Engineer: The target is enterobactin synthase component D, from Gammaproteobacteria.

Target sequence: MAKLCLKHFSVADYDVDIGAHREPIWPLDIIGTISHCANQAVALVAKRSSYRFVGIDIERFINKRNAEYIGFNIHDKYEFSLLLEQGFSNSVITTLIFSAKESLFKAIFSYIKKYIDFECARVTEVNVYERSLVRALKPSLSYYCYGCNEFKCYYFMTETSVTTIILE

Starting minibinder: QDPDFMIETRPYSGEIRRVYATKIGNGFIYYKETEDGLVEISFDAAEAKLDFSKDPADPNALSLEEKVEIYLNQ

The two are predicted to dock like this:
């Protein structure tokens, strides 16, 4: 069974079983989340005392044709234009917005306890210097999230993939 | 000197990679683990630890298009 090492977080038990077909059991002082992409996994762990919402998502870039085919299921014209103005391609925009919404949905699922569609959160700001996006959540869902209506997402991009994280 | 968070990447083949970070203002300071503790690295070096382009992809993995279709049917 694969184990995630928490050595640098000053916790009494710093090994957590991951890679099983069940949810990890985190130490009380740790909030964590996992994302899978093909046969790879990423985990984000943080101190629970510092964050109420953690989420991670990793996605391989969609090709241009498929981005054109499905993009408007994921983003609207406003979100698309916001990122297009920053010089992102359609493939990058579609993959990044999908990942940003996915990491948010993972971060808030335990509070809202239902699956939600892509229109429930809207990208309203981008900062390419911070490598961040701001997502505005519908007011009806903010109620379950301590009234938090905006969530910042940070992104990492490699040649083949994007990873987004949320720490709030 | 505890970090605020850690990201661990477990590729299908190859070594497990870890990035640690401390939040400062609207950004982060990133670190890698060494035998002597956590050592600061650049954003580009941290970002490179999330690169699995050399890891073979599972041919049965869901495409992003397939993931979207599952979402739309929930």
């Amino acid at each position: 069974m694969a184990k995630l090492c928490l050595k640098h977080f000053s916790v009494a038990d710093y090994d957590v079983d991951i890679g099983a077909h069940r949810e990890p059991i985190w130490p009380l002082d740790i909030i964590g989340t996992i994302s899978h992409c093909a046969n790879q996994a990423v985990a984000l762990v943080a101190k629970r005392s510092s964050y109420r919402f953690v989420g991670i998502d990793i996605e391989r870039f969609i090709n241009k044709r498929n981005a054109e085919y499905i993009g408007f299921n994921i983003h609207d014209k406003y979100e698309f234009s916001l990122l297009l103005e920053q010089g992102f391609s359609n493939s990058v925009i579609t993959t990044l917005i999908f990942s940003a919404k996915e990491s948010l949905f993972k971060a808030i699922f335990s509070y809202i306890k239902k699956y939600i569609d892509f229109e429930c959160a809207r990208v309203t700001e981008v900062n390419v210097y911070e490598r961040s996006l701001v997502r505005a959540l519908k007011p009806s869902l903010s109620y379950y999230c301590y009234g938090c209506n905006e969530f910042k997402c940070y992104y990492f991009m490699t040649e083949t993939s994007v990873t987004t994280i949320i720490l709030e | 000197q505890d970090p605020d968070f850690m990201i661990e990447t477990r590729p299908y083949s190859g070594e497990i990679r870890r990035v640690y970070a401390t939040k400062i203002g609207n950004g982060f300071i990133y670190y890698k683990e060494t035998e002597d503790g956590l050592v600061e690295i650049s954003f580009d070096a941290a970002e490179a630890k999330l690169d699995f382009s050399k890891d073979p992809a599972d041919p049965n993995a869901l495409s992003l298009e397939e993931k979207v279709e599952i979402y739309l049917n929930q």

Analyst: Every structure and binding outcome here is computed, not measured.

Engineer: The first candidate makes binder mutations Phe5Tyr, Glu8Lys and Pro56Trp. Phe5 packs against target Leu44, Ala46, Ile165 and Leu167, Glu8 touches Leu4 and pairs backbones with Ala43, and Pro56 has no steady partner. What happens to predicted affinity?

Analyst: It falls sharply, so the start remains the running best. The binder docks differently: Tyr5 meets target Phe156, Lys8 meets Glu130 and Tyr154, and Trp56 meets Met1 and Cys5. No single mutation can be blamed.

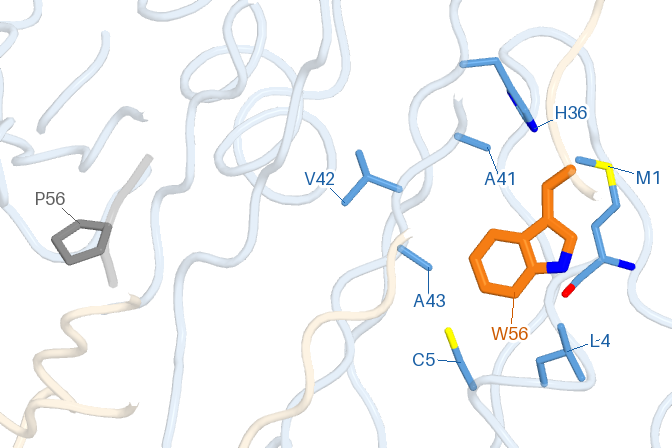
Pro56Trp near target Met1 and Cys5, with the old binder laid onto the new pose (old side chain gray, new orange, target blue). Dashes in these pictures mark polar contacts in a single prediction; the text counts only contacts that most of the models share.

Engineer: Sort Met6Ala, Leu38Ala and Lys67Phe: predicted stronger, weaker or unchanged? Met6 contacts target Leu4, Phe9 and Val45, Leu38 touches His8, and Lys67 salt-bridges Glu59 and touches Phe98.

Analyst: Much weaker in the model. The pose shifts, and of these contacts only Ala6's backbone bond to Val45 survives. Lost packing and charge pairing probably both matter.

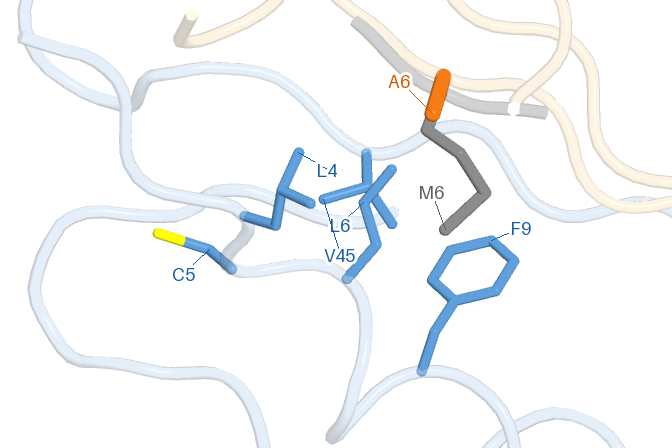
Met6Ala beside target Leu4, Phe9 and Val45.

Engineer: Are Arg10Lys, Phe52Leu and Tyr71Ile predicted to be favourable? Arg10 contacts target Lys3, Ile18 and Ala41; Phe52 touches Gln40, Ile58, Arg60 and Ser161; Tyr71 hydrogen-bonds Glu102 and touches Phe118.

Analyst: They look neutral and are dropped. Lys10 keeps only the Ala41 backbone bond, Leu52 keeps Gln40 and Ile58, and Ile71 rests on Phe98 and Phe118. The lost contacts may be dispensable or offset.

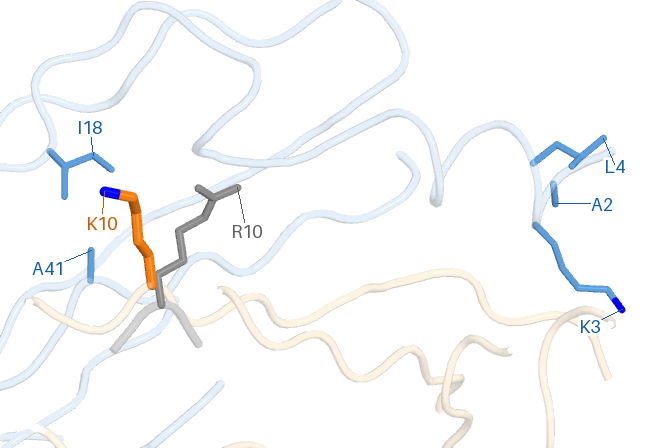
Arg10Lys near target Lys3, Ile18 and Ala41.

Engineer: Which way do Pro3Gln, Phe5Leu and Asp55Met push predicted binding? Pro3 touches target His8 and Phe9, Phe5 covers its hydrophobic patch, and Asp55 hydrogen-bonds Gln40.

Analyst: Downward. Gln3 and Met55 only graze the target, and Leu5 keeps just Leu44 and Leu167, perhaps underfilling the patch.

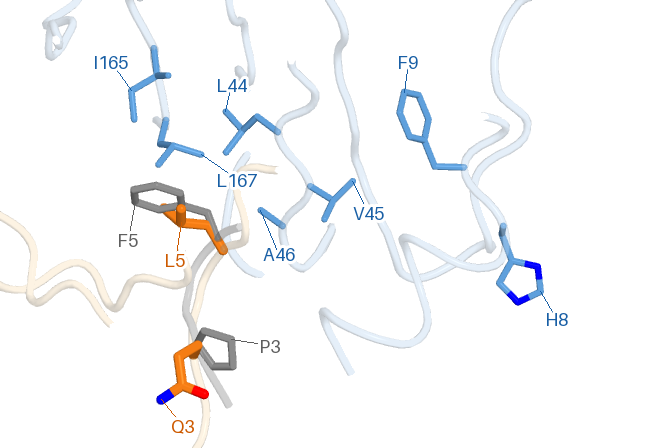
Phe5Leu and Pro3Gln near target Leu44, Leu167, His8 and Phe9.

Engineer: Do Phe28Met and Glu47Arg reduce predicted affinity? Phe28 lies on target Tyr154 and Leu167; Glu47 touches Phe156 and hydrogen-bonds Met157's backbone.

Analyst: No, it stays about level, and neither is kept. Met28 reaches Tyr154 and Ile165. Arg47 keeps glutamate's contacts, suggesting that charge matters little there.

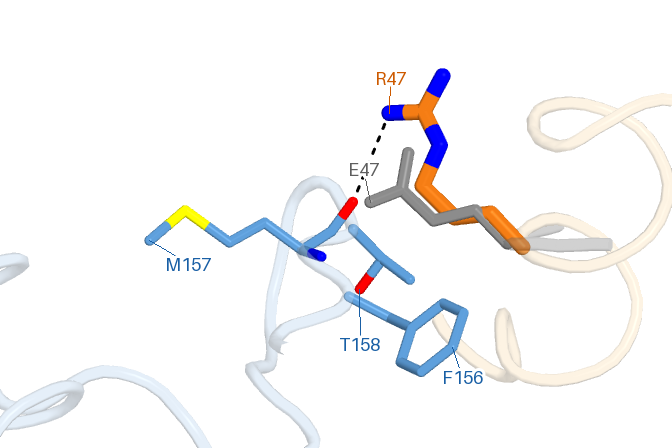
Glu47Arg beside target Phe156 and Met157.

Engineer: Might Asp51Val with Asp58Ile be expected to bind more poorly? These loop aspartates touch target Thr158 and Asn39, respectively.

Analyst: Yes, poorer binding is expected. Val51 keeps Thr158, and Ile58 packs and pairs backbones with Ala38. Binder Phe5 loses Ile165, but the contacts offer no clear explanation.

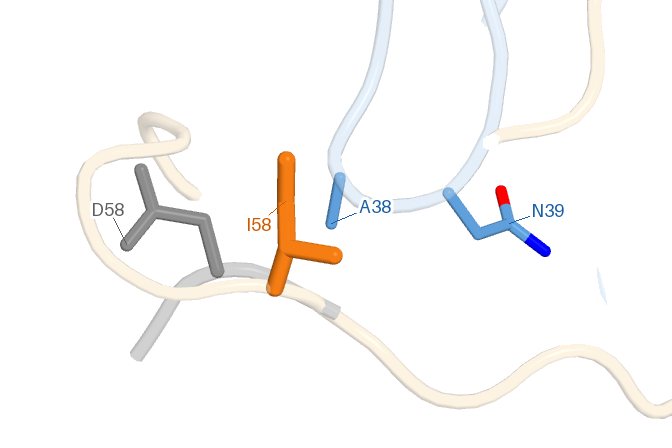
Asp58Ile beside target Ala38 and Asn39.

Engineer: What do Asp4Tyr and Tyr20Ala do to predicted affinity? Asp4 touches target Tyr51, and Tyr20 touches His8.

Analyst: They cut it greatly. Neither replacement finds a steady partner. Alanine probably cannot reach His8, and tyrosine may fit poorly at position 4.

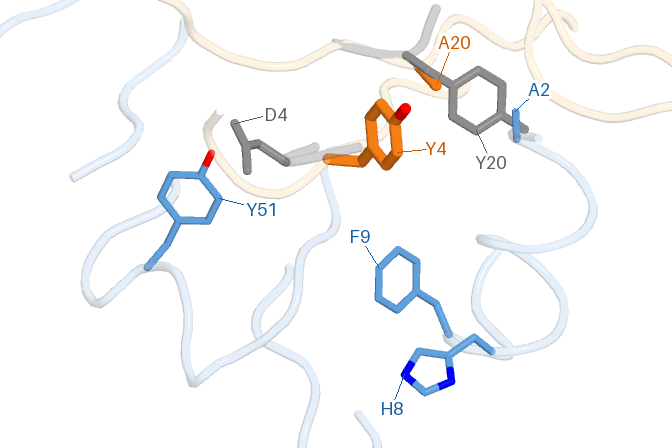
Asp4Tyr and Tyr20Ala near target Tyr51 and His8.

Engineer: Where does the model place Ile7Trp with Asp55Thr: stronger, weaker or unchanged? Ile7 packs against target Ile56, Phe156 and Ile165; Asp55 bonds to Gln40.

Analyst: About unchanged, so the start still stands. Trp7 exchanges Ile56 for Thr163, and Thr55 bonds to Asn39's backbone. There seems to be room for a larger hydrophobic side chain.

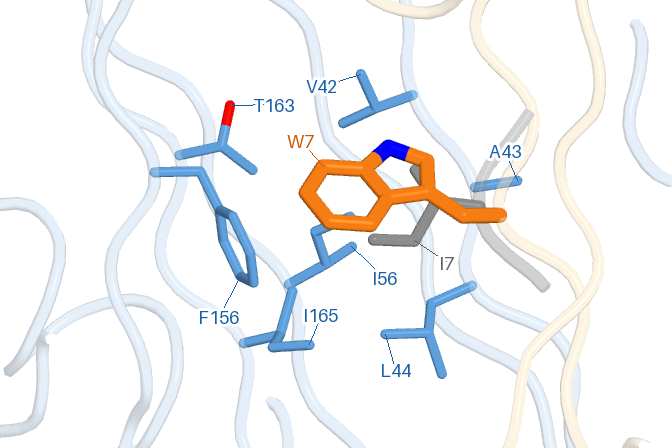
Ile7Trp among target Phe156, Thr163 and Ile165.

Engineer: Are Phe52Tyr and Tyr71Arg favourable in the predictions? Phe52 sits against target Gln40, Ile58, Arg60 and Ser161, and Tyr71 against Glu102 and Phe118.

Analyst: Favourable; this becomes the running best. Tyr52 touches Gln40 and bonds to Asn39 through its backbone. Arg71 keeps Phe118 and salt-bridges Glu102. That charge pairing plausibly helps, though it is not isolated.

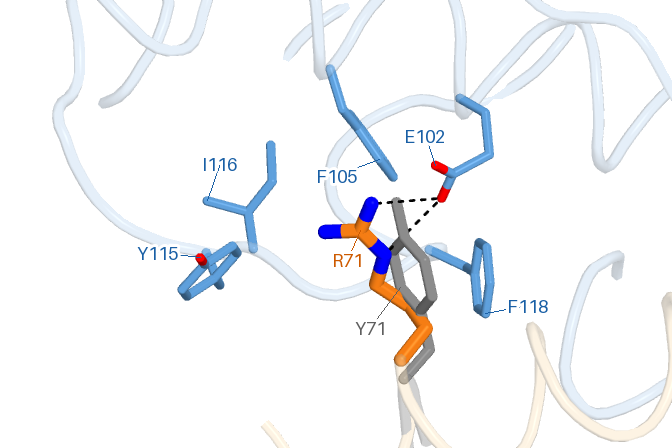
Tyr71Arg beside target Glu102 and Phe118.

Engineer: From there, which way do Leu50Lys and Leu64Arg move computed binding? Leu50 contacts target Gln40, Phe156 and Thr163; Leu64 contacts Glu59, Thr95 and Phe98.

Analyst: Steeply downward. Lys50 only brushes Thr158. Arg64 salt-bridges Glu59, bonds to Arg60's backbone and touches Ile62 and Phe98, yet placing charges on hydrophobic surfaces probably costs more.

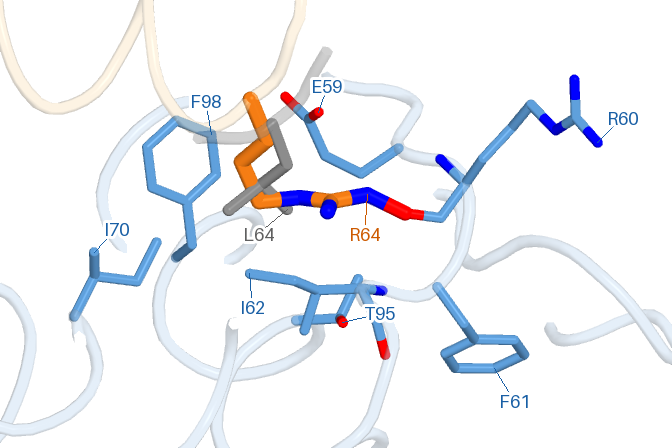
Leu64Arg among target Glu59, Arg60, Ile62 and Phe98.

Engineer: Do Asp4Thr, Pro11Ala and the reversion Tyr52Phe lower predicted affinity? Asp4 now hydrogen-bonds target Tyr51, Pro11 grazes Asn39 and Gln40, and Tyr52 contacts both.

Analyst: No, they raise it, giving a new running best. Thr4 keeps Tyr51, touches Ser50 and pairs backbones with Lys47, while the other two positions keep their contacts. Threonine favors strands, so it may extend the pairing, but the credit cannot be separated.

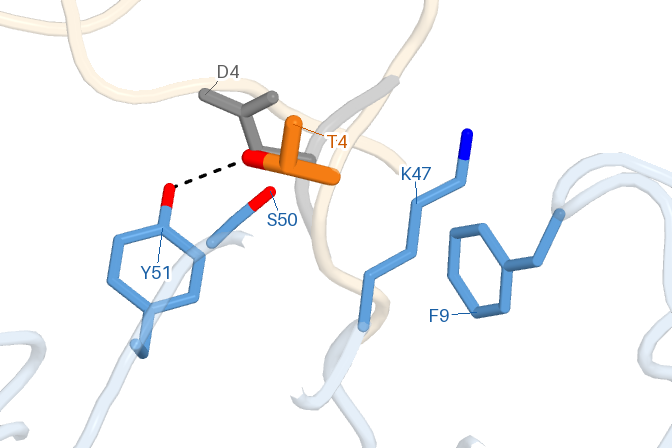
Asp4Thr beside target Lys47, Ser50 and Tyr51.

Engineer: Should we expect poorer binding from Tyr12Phe, Glu47Asp and Ser53Ala? Tyr12 contacts target Asn39, Glu47 contacts Phe156 and Met157, and Ser53 hydrogen-bonds Thr160.

Analyst: Yes, the prediction is poorer. Phe12 holds its contacts, Asp47 loses packing on Met157, and Ala53 loses its hydrogen bond. That missing hydroxyl may contribute.

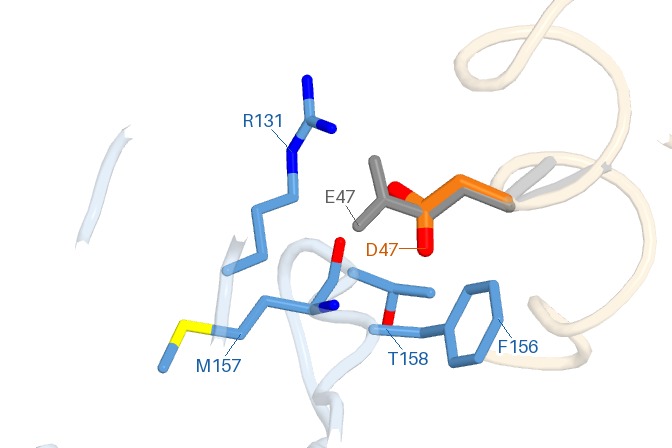
Glu47Asp beside target Phe156 and Met157.

Engineer: How do Met6Pro, Glu8Asn and Leu38Val affect predicted affinity? Met6 and Glu8 pair backbones with target Val45 and Ala43; Leu38 touches His8.

Analyst: It drops greatly, and no reliable binding arrangement emerges. Proline lacks a backbone NH and bends strands, so it probably disrupts the pairing.

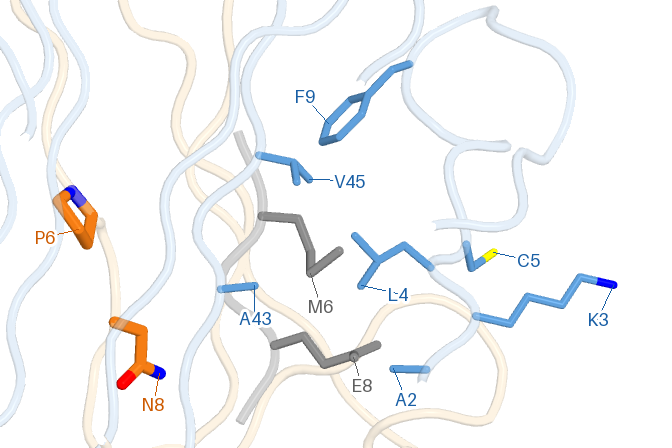
Met6Pro and Glu8Asn near target Val45 and Ala43, laid onto the earlier pose.

Engineer: Are Thr9Asn and Tyr20Asn predicted stronger, weaker or unchanged? Thr9 hydrogen-bonds target Gln40 and Ala41; Tyr20 rests on His8.

Analyst: Far weaker in the model, which cannot place the binder with confidence. Asparagine suits strands poorly, and both candidates removing Tyr20's ring fare badly, although neither isolates it.

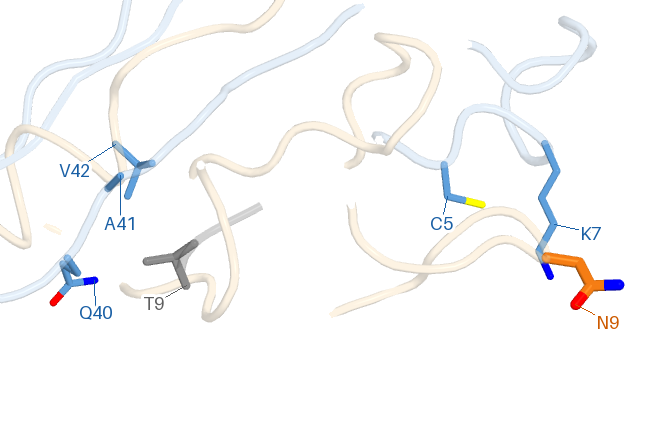
Thr9Asn near target Gln40 and Ala41, laid onto the earlier pose.

Engineer: Do the predictions favor Glu47Ala with Ala57Ile? Glu47 lies against target Phe156 and Met157, and Ala57 against Ala38 and Asn39.

Analyst: They look neutral, so the running best stays. Ile57 keeps the same partners and Ala47 has no steady one, suggesting Glu47's contacts are dispensable.

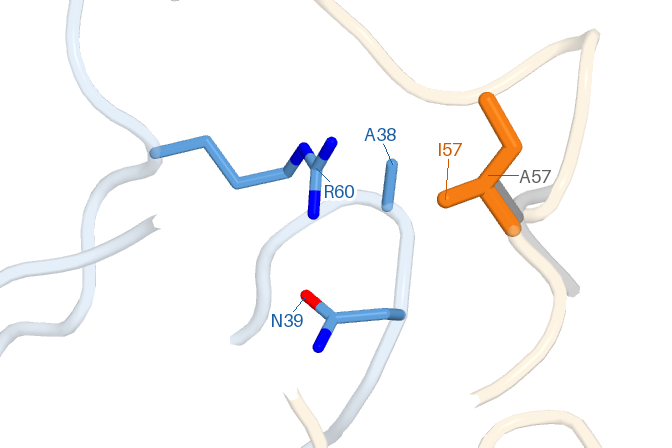
Ala57Ile beside target Ala38 and Asn39.

Engineer: In which direction do Phe52Leu, Ala57Ser and Arg71Lys push modelled binding? Phe52 contacts target Asn39 and Gln40, Ala57 touches Ala38 and Asn39, and Arg71 contacts Glu102 and Phe118.

Analyst: Downward. Leu52 and Lys71 keep their contacts, salt bridge included, while Ser57 trades Asn39 for a hydrogen bond to Arg60. These small differences leave the drop unexplained.

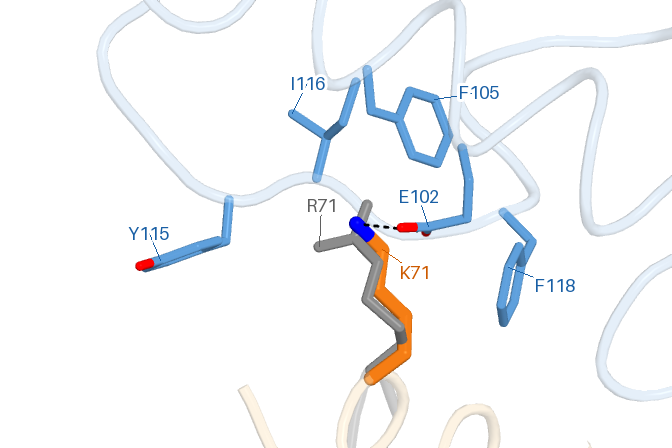
Arg71Lys beside target Glu102 and Phe118.

Engineer: Do Phe5Glu and Leu64Phe reduce computed affinity? Phe5 covers the patch around target Leu44 and Leu167; Leu64 sits among Glu59, Ile62, Thr95 and Phe98.

Analyst: Yes, severely, leaving no dependable pose. Glutamate would bring charge into a hydrophobic patch, and phenylalanine may crowd leucine's site.

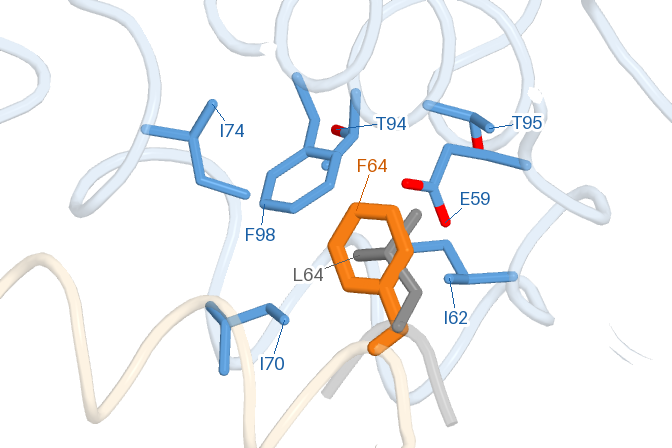
Leu64Phe among target Ile62, Thr95 and Phe98.

Engineer: Might Met6Pro with Lys67Phe be expected to bind more poorly? Met6 contacts target Phe9 and Val45; Lys67 bonds to His36's backbone, salt-bridges Glu59 and touches Phe98.

Analyst: Yes, far poorer binding is expected, without a trustworthy pose. Proline probably breaks strand pairing, and phenylalanine cannot replace lysine's polar bonds.

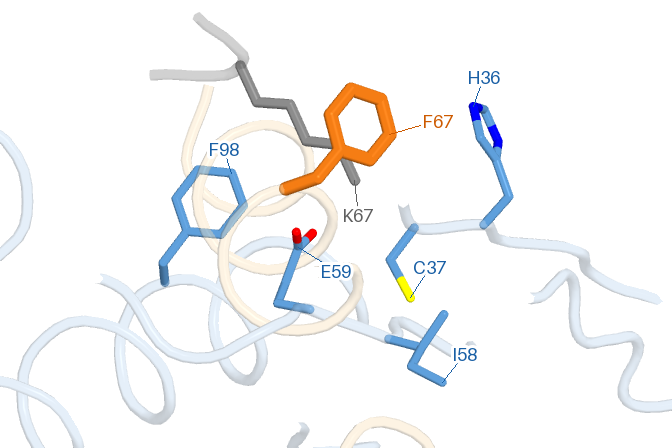
Lys67Phe near target His36, Glu59 and Phe98, laid onto the earlier pose.

Engineer: Which design is best overall?

Analyst: The one carrying Asp4Thr, Pro11Ala and Tyr71Arg. It is predicted to bind far better than the start, with a confidently modelled interface.

Final sequence: QDPTFMIETRAYSGEIRRVYATKIGNGFIYYKETEDGLVEISFDAAEAKLDFSKDPADPNALSLEEKVEIRLNQ

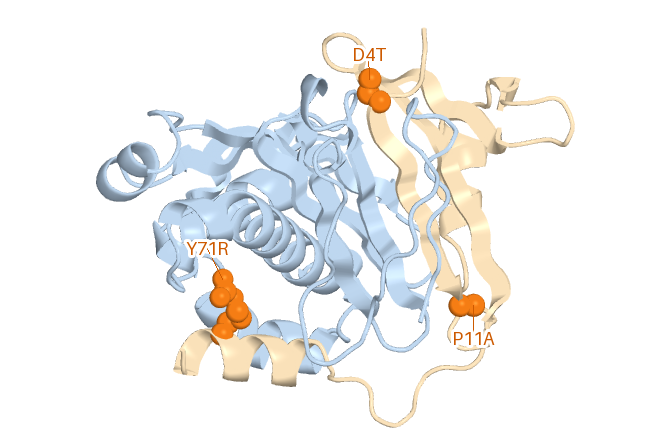
The final complex, with the target pale blue, the binder pale orange and side chains differing from the start as orange spheres.

Engineer: What does this target want from a binder?

Analyst: The predictions favor a binder strand, from Thr4 to Arg10, paired with the target's Ala41 to Lys47. It carries threonines at 4 and 9 for hydrogen bonds and hydrophobic side chains at 5, 6 and 7, notably Phe5. Binder Tyr20 and Leu38 cover target His8, and Leu50 covers Phe156.

They also favor a binder helix with Leu64 and Val68 against target Phe98, and positive Lys67 and Arg71 facing target Glu59 and Glu102. Binder positions 7, 28 and 47 appear more forgiving.

Since mutations come in groups, the warnings are inferences: avoid proline in the pairing strand, charges at 5, 50 or 64, shrinking the side chains over target His8, and removing Lys67's charge.